# Substitutions in a nanobody designed against the copper chaperone PCu(A)C

Target, PCu(A)C from Deinococcus maricopensis (possibly a single domain): MLAGAAAPAAPVLVSGAFVQATAPGVPDASVYLTLRNKGARALVLTGGSTAAARSVVPMQQMNMSGMTMMHDMTSVTVPAGATVVFRPGGDHLMLKGVRAPLKAGASVNVTLHFKGYAPLKVTLPVKRL

Starting nanobody, numbered sequentially like the target: QVQLVESGGGLVQAGGSLRLSCTASGYDGPFSIMAWYRQAPGKERELVAAIASRGRTNYADSVKGRFTISRDNTKNTVSLQMDSLKPEDTAVYYCNAPRFPGWRGRPTQFWGQGTQVTVSS

Modelled complex:
């Protein structure tokens, strides 16, 4: 029987991370970053949390017969040794329900949740695109 | 086991309105995207409108300003309000929802059997 041990750190490198400044009246903000899985097993990012918003969810871009749609995903899988890039105009994470406008020059702290691993804290500069 | 069932089609005079409805069953939680397609006789099936679970929408140019897609995630229902109907809107309308197997996996497409909309002049 395994006793409750602290979850291990996710073997992931996060780079290029920032959050887009919010537009007036828009309650959501896009988060862009790169995830590199340094481990031997797939990583499953299930989302995250932040004091700045109600939730953090993955968004995937798809094309439906020439129509571009962004849609919520329950998770992001990063295969062993692979890199997943979240970039403007493509896949990204979304802060849903920001509690106050995000202004360029500020910072937002986000915790990323990887299934089976300890939460990963990331500081996101707020940028205007 | 996933089933999409359309309703609300029929015959209507040009300039009139119809509201289509589609209910999904056999799937846990809301589809991330639901859509309406249509196919007129002798033509290829075309995307009419799509809506994401968060409410973002997109429309074919030919229906912008006249059709409104909406959804109720608690009932797994997508609707298409069709106003200012034209004879060119005559088609079988199909409900569609993709099921994603995971990040960047190729989705499985689910389709209803279709509902006829006929717009007479």
């Amino acid at each position: 029987m395994l006793a409750g041990a602290a979850a291990p750190a996710a073997p992931v490198l996060v780079s290029g991370a920032f959050v887009q400044a919010t537009a007036p009246g828009v309650p959501d903000a896009s988060v862009y970053l790169t995830l590199r899985n340094k481990g031997a097993r797939a990583l499953v990012l299930t989302g995250g949390s932040t004091a700045a918003a109600r939730s953090v969810v993955p968004m995937q871009q798809m094309n439906m017969s020439g129509m571009t749609m962004m849609h919520d995903m329950t998770s992001v899988t990063v295969p062993a040794g692979a890199t997943v890039v979240f970039r403007p105009g493509g896949d990204h994470l979304m802060l849903k329900g920001v509690r106050a406008p995000l202004k360029a020059g500020a910072s937002v702290n986000v915790t990323l949740h990887f299934k089976g691993y300890a939460p990963l804290k990331v500081t996101l500069p707020v940028k205007r695109l | 086991q996933v089933q999409l069932v359309e309703s609300g089609g029929g015959l209507v005079q040009a300039g009139g309105s119809l509201r289509l409805s589609c209910t999904a069953s056999g799937y846990d939680g809301p589809f991330s995207i639901m859509a309406w397609y249509r196919q007129a006789p002798g033509k290829e099936r075309e995307l009419v409108a799509a809506i994401a679970s968060r409410g973002r929408t997109n429309y074919a140019d030919s229906v912008k300003g006249r059709f409104t897609i909406s959804r109720d995630n608690t009932k797994n229902t997508v609707s298409l309000q069709m106003d200012s109907l034209k004879p060119e809107d005559t088609a079988v309308y199909y409900c569609n929802a993709p099921r994603f197997p995971g990040w960047r996996g190729r989705p499985t497409q689910f389709w209803g059997q279709g509902t006829q909309v006929t717009v007479s002049s």

All structures and binding effects described here came from computation, not measurement.

## Variant 1

Ser32Asp with Phe100Leu was predicted to bind far worse than the starting design. In CDR1, Ser32 had hydrogen-bonded to target His71, while Phe100 in CDR3 had rested against target Met62, His71 and Met73. Both substitutions thus altered partners of His71, but the variant could not be placed reliably on the target.

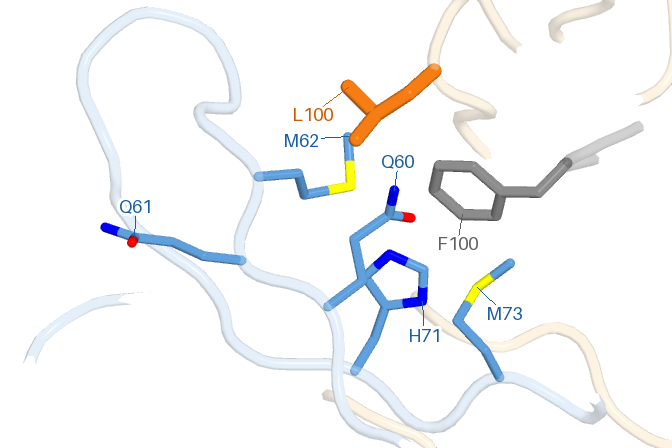
Phe100Leu laid onto the earlier pose near target Met62, His71 and Met73, with the old side chain gray, the new one orange and target residues blue. The close-ups each come from a single predicted structure, whose polar contacts are dashed; some don't hold up in repeat predictions, and the text doesn't count them.

## Variant 2

Together, Ala50Thr, Ser53Asn and Phe100Tyr were expected to hurt greatly. In CDR2, Ala50 had lain against target Met69 and Ser53 had grazed target Asp72. Each replacement added bulk and polar atoms, perhaps unwelcome among the methionines, but no dependable pose emerged to identify the cause.

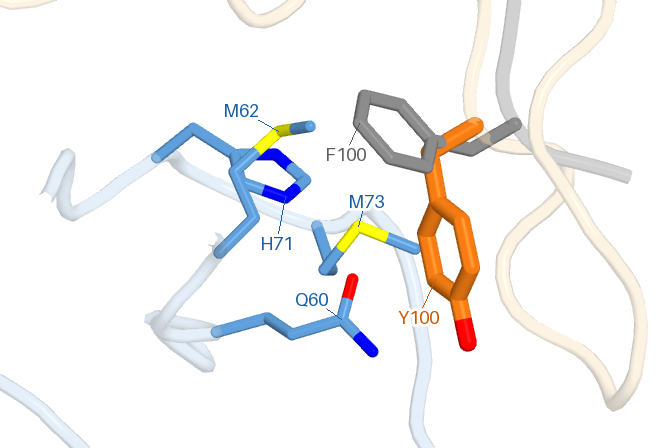
Phe100Tyr laid onto the earlier pose near target Met62, His71 and Met73.

## Variant 3

Ser32Asp alone was predicted to bind worse. The pose was uncertain, but replacing the hydroxyl that bonded to target His71 with a carboxylate may have brought repulsion from neighboring target Asp72. The loss was smaller than in variant 1, suggesting that Phe100Leu had added to it there.

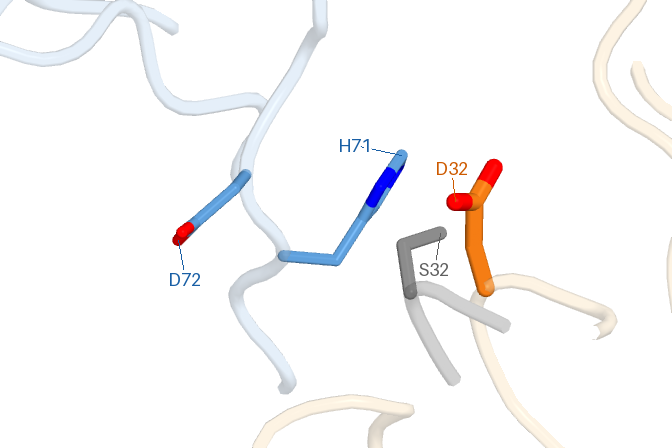
Ser32Asp beside target His71 and Asp72.

## Variant 4

Weaker binding was predicted for Ala52His with Phe100Tyr. Ala52 had only brushed target Met69 and Met70, and an imidazole ring may have been too large for that spot. With an unresolved pose and Phe100 also changed, neither substitution could be blamed individually.

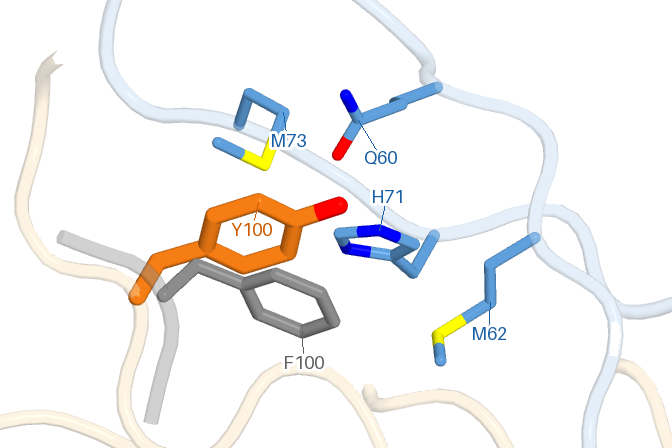
Phe100Tyr laid onto the earlier pose, with target Gln60, Met62, His71 and Met73.

## Variant 5

The combination of Arg56Trp, Phe100Asn and Trp103Phe was predicted to bind far worse. Arg56 had scarcely reached target Met69, whereas Trp103 had spread across target Met59, Gln60, Met73, Val76, Phe86 and Asp91. Shrinking this ring while making position 100 polar plausibly stripped nonpolar surface from CDR3, although no trustworthy pose was available.

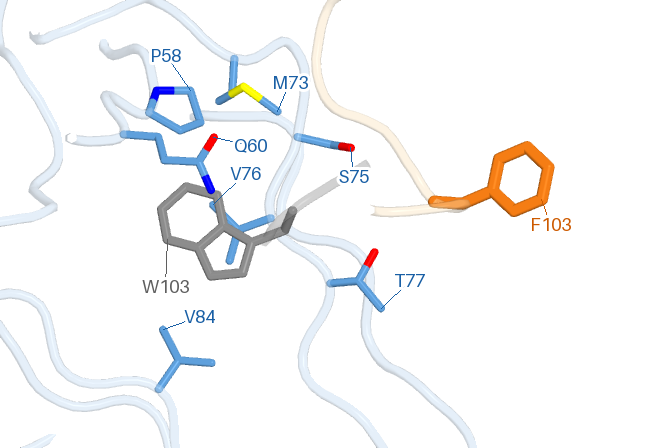
Trp103Phe laid onto the earlier pose near target Pro58, Gln60, Met73 and Val76.

## Variant 6

Ser32Asn, Arg54Asp and Arg56Tyr were jointly expected to help, and this variant became the best design so far. Asn32 stayed against target His71 and hydrogen-bonded to the backbone of target Asp72. Arg54 had paired with target Asp28 but sat near the like-charged target Lys96; Asp54 instead formed a salt bridge with Lys96, at the price of lying near Asp72.

Tyr56 settled against target Met69 and Met70, whose flexible, sulfur-bearing side chains suit aromatic rings. Trp103 also left target Met59, reached Thr77 and hydrogen-bonded to Asp91. No substitution could be credited separately.

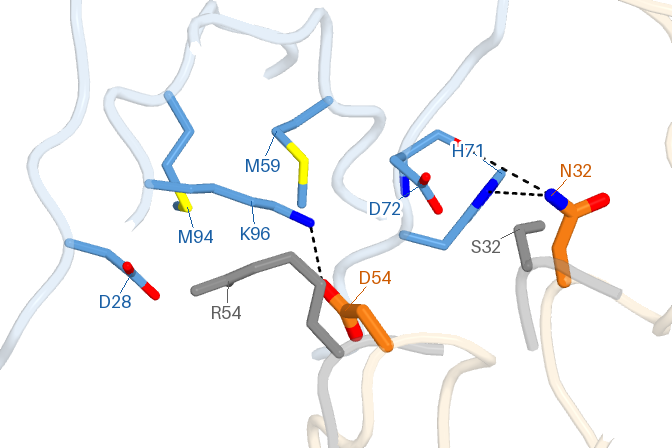
Arg54Asp and Ser32Asn with target Asp28, His71, Asp72 and Lys96.

## Variant 7

Pro98Leu was predicted to bind better than variant 6 and was carried forward. This CDR3 proline had made no lasting contact, whereas leucine reached target Met64, and nearby Phe100 gained contact with target Gln60. The longer aliphatic side chain probably covered more of the methionine surface, though removing proline may also have let the loop adjust.

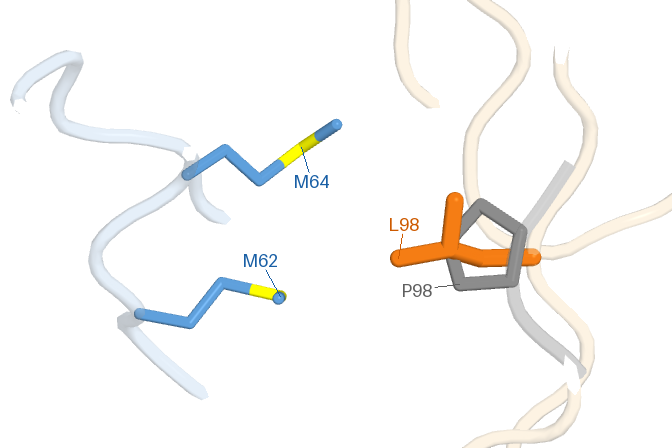
Pro98Leu beside target Met62 and Met64.

## Variant 8

Relative to variant 7, Asn32Phe with Tyr59Lys was expected to hurt severely. Phe32 met target His71 as asparagine had, and Lys59 in CDR2, like the tyrosine, only skimmed target Met67. Phe100 lost its contact with target Gln60, but these modest changes did not explain so large an effect.

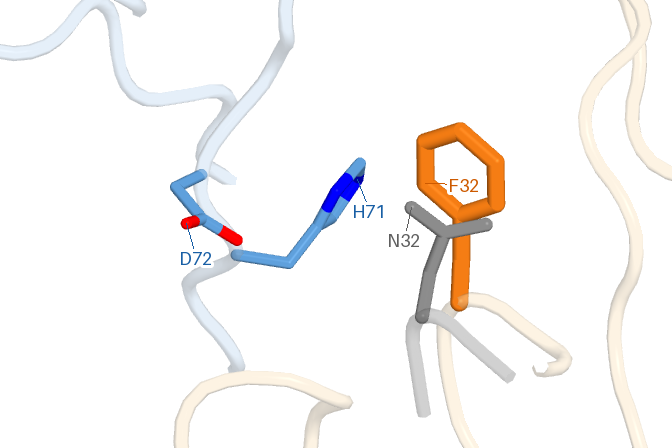
Asn32Phe next to target His71 and Asp72.

## Variant 9

Asn32Ile, Tyr56Asn and Phe100Leu left predicted binding about the same, so variant 7 was retained. The pose shifted, with Ile32 meeting target Met64 and Met69 instead of His71. Asn56 gave up the tyrosine's hold on target Met69 and Met70, and framework Leu47 left target Met64 and Met67. Leu100 lay against target Met62, His71 and Met73, showing that an aliphatic residue could serve here in this background. New nonpolar contacts may have offset those lost.

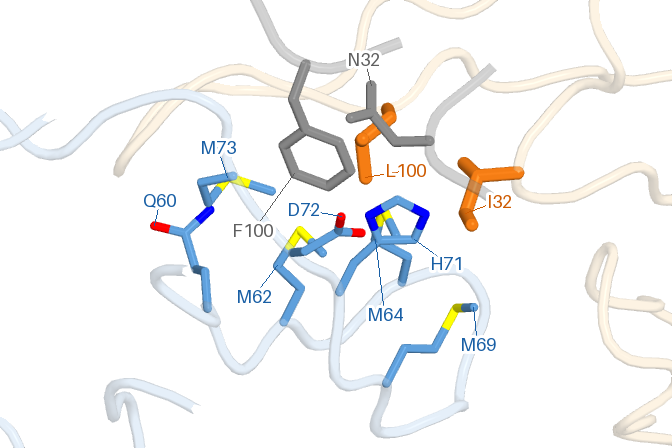
Phe100Leu and Asn32Ile with target Met62, Met64, Met69, His71 and Met73.

## Variant 10

Tyr56Ser with Leu98Ala was predicted to bind worse. Ser56 left target Met69 and Met70 and only grazed Met67, while Ala98 still touched target Met64. The pose shifted, separating Asn32 from target His71, Ile33 from Met62 and Leu47 from Met64. Trimming both side chains probably removed more nonpolar surface than new contacts by Ala52 and Asn58 could replace.

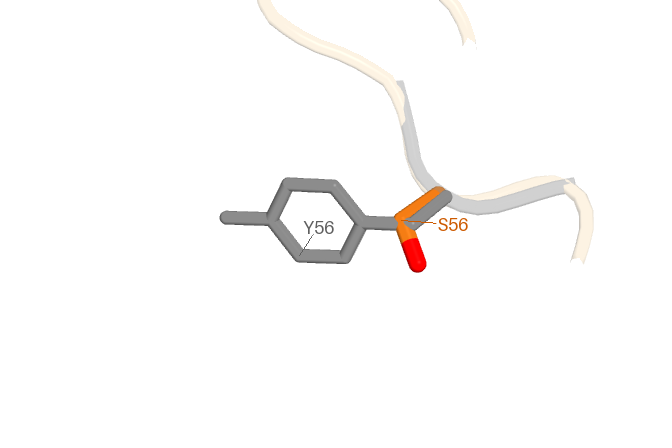
Tyr56Ser, with the old binder laid onto the new pose and no target residue close enough to be drawn.

## Variant 11

Much weaker binding was predicted for Ser53Val with Tyr56Trp, and the complex could not be modelled with confidence. Valine put a branched hydrocarbon where serine had approached target Asp72, and tryptophan enlarged the ring that had lain on target Met69 and Met70. Either could have fitted poorly.

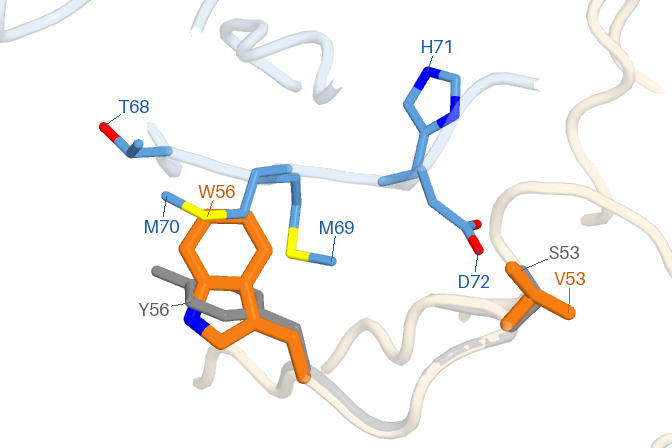
Tyr56Trp and Ser53Val laid onto the earlier pose near target Met69, Met70 and Asp72.

## Variant 12

Ile33Val, Tyr56Gln and Trp103Glu were expected to hurt, and the nanobody adopted a different pose. In CDR1, Ile33 had spanned target Met62, Met64 and Met69; valine met Met67 and Met69, and Gln56 also moved to Met67. Glu103 made only glancing contacts, losing the tryptophan's fit against target Met73, Val76, Thr77 and Val84 and its hydrogen bond to Asp91. A carboxylate was probably ill suited to this largely nonpolar site with an acid nearby.

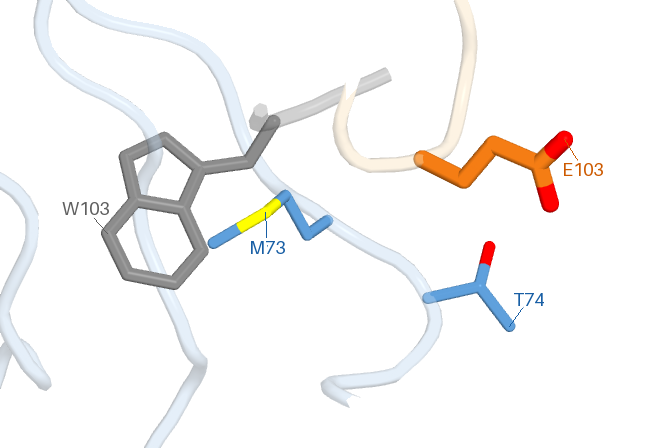
Trp103Glu near target Met73 and Thr74, with the old binder laid onto the new pose.

## Variant 13

On its own, Ala52Leu was predicted to bind far worse. In the best design so far, Ala52 sat directly against target His71. No reliable pose was found for the variant, but the result, together with Ala52His in variant 4, suggested too little room for a large side chain.

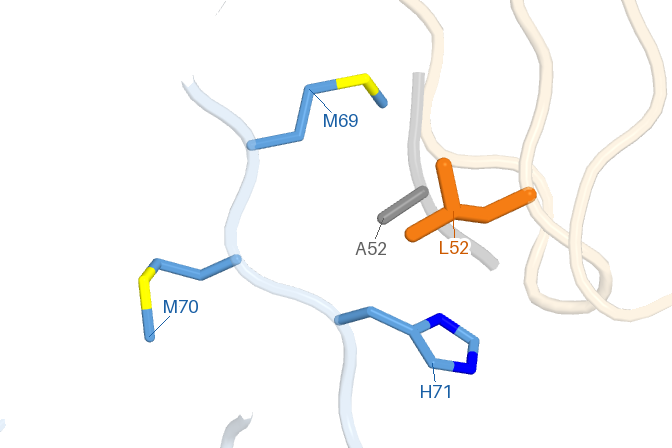
Ala52Leu beside target Met69, Met70 and His71.

## Variant 14

A large loss in binding was predicted for Asn58Asp, Phe100Tyr and Arg104Lys. Asn58 in CDR2 had lain against target Met67 and hydrogen-bonded to the backbone of Thr68, while Arg104 by now only brushed target Gln60. Aspartate lacks the amide's donor group and might have broken that bond. Tyr100 again accompanied an uncertain pose, but was never tested alone.

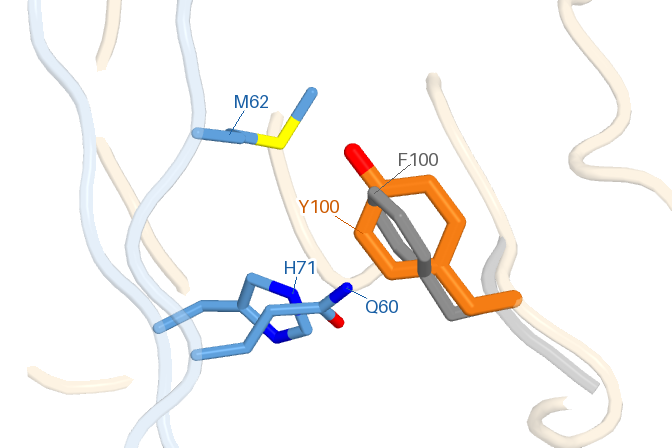
Phe100Tyr laid onto the earlier pose near target Gln60, Met62 and His71.

## Variant 15

Ile33Leu with Phe100Ser was expected to hurt greatly. Leu33 kept target Met64 and Met69 but lost Met62. Ser100 also lost Met62 and scarcely reached target Gln60 and His71. Leu98 moved from Met64 to Met62, apparently without making up for the missing ring and the reshaped side chain at position 33.

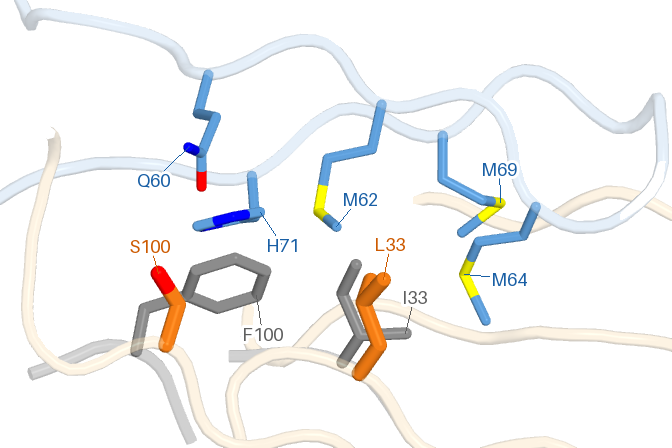
Ile33Leu and Phe100Ser with target Gln60, Met62, Met64, Met69 and His71.

## Variant 16

The single substitution Ala35Tyr was predicted to bind far worse. This CDR1 alanine had been at the edge of contact with target Met64. Tyrosine engaged that methionine fully, but Ile33 and Leu98 both lost it, suggesting that the ring displaced better-fitting partners.

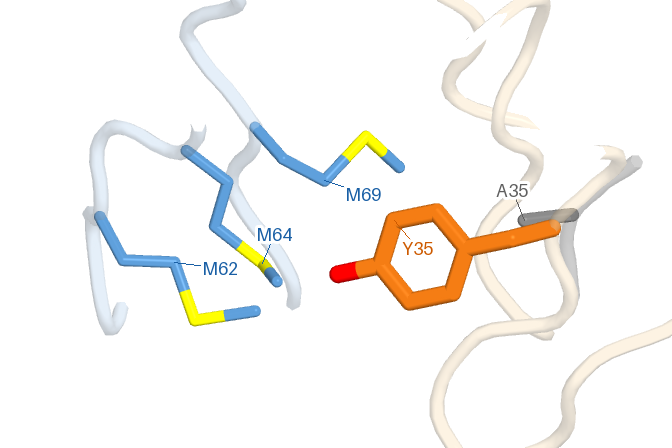
Ala35Tyr among target Met62, Met64 and Met69.

## Variant 17

Asp28Thr with Arg104Leu was predicted to bind better and replaced variant 7 as the best design so far. Binder position 28 in CDR1 made no persistent contact before or after. Arg104, which had formed a salt bridge with target Asp91 in the starting design, had since become peripheral; leucine instead rested on target Thr77 and Pro79.

Elsewhere in CDR3, Leu98 added target Met62, Phe100 traded Gln60 for Met73, and Trp103 gained Pro58 while losing Val84 and its hydrogen bond to Asp91. Better nonpolar contact from Leu104 was a plausible cause, though an effect of Thr28 could not be excluded.

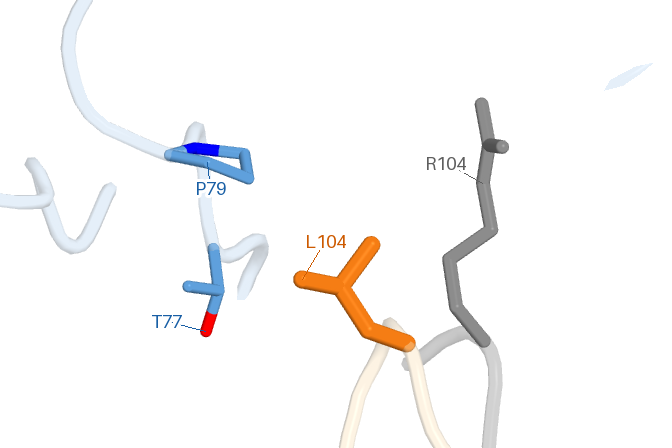
Arg104Leu beside target Thr77 and Pro79.

## Variant 18

Asp54Leu was expected to make little difference and was not adopted. Leucine lay against target Asp72, removing both the salt bridge with target Lys96 and the like-charge pairing with Asp72, effects that may have cancelled. Tyr56 also exchanged target Met69 for Met59, and Trp103 left target Pro58.

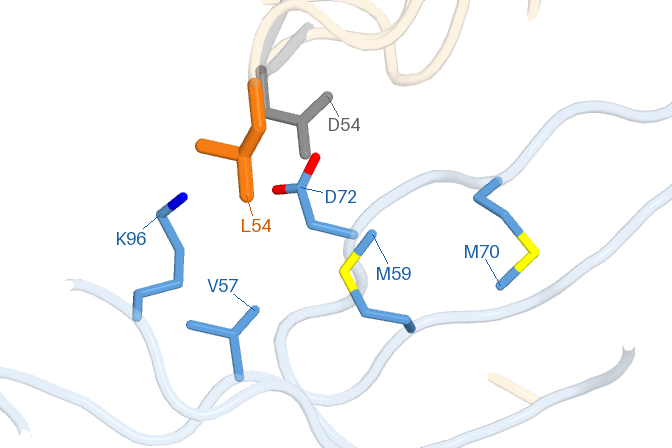
Asp54Leu with target Met59, Met70, Asp72 and Lys96.

## Final design and target preferences

The best design overall was variant 17, carrying Asp28Thr, Ser32Asn, Arg54Asp, Arg56Tyr, Pro98Leu and Arg104Leu. Its interface was modelled with confidence, and it was predicted to bind far better than the starting nanobody.

Final sequence: QVQLVESGGGLVQAGGSLRLSCTASGYTGPFNIMAWYRQAPGKERELVAAIASDGYTNYADSVKGRFTISRDNTKNTVSLQMDSLKPEDTAVYYCNALRFPGWLGRPTQFWGQGTQVTVSS

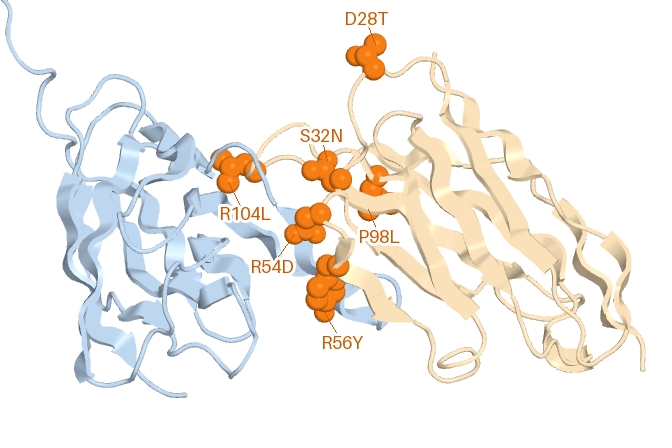
The final complex, with the target pale blue, the binder pale orange and side chains that differ from the start as orange spheres.

The predictions favored close-fitting nonpolar side chains over the target's methionine-rich stretch from Met62 to Met73. Binder Ile33, Leu47, Ala50, Tyr56, Leu98 and Phe100 covered this surface, with the benefit of Leu98 shown in isolation. Binder Trp103 filled the adjoining site around target Pro58, Met73, Val76 and Phe86, and Leu104 extended the interface to Thr77 and Pro79. Position 100 appeared to need a sizeable nonpolar residue, and position 103 a large ring, although neither was changed alone.

Among polar contacts, the models favored neutral groups: binder Asn32 at target His71, Ser53 hydrogen-bonded to Asp72, and Asn58 bonded to the backbone of Thr68. The salt bridge from binder Asp54 to target Lys96 appeared dispensable. The predictions argued most clearly against aspartate at binder position 32 and against bulk at positions 35 and 52, where alanine seemed to leave room for target Met64 and His71.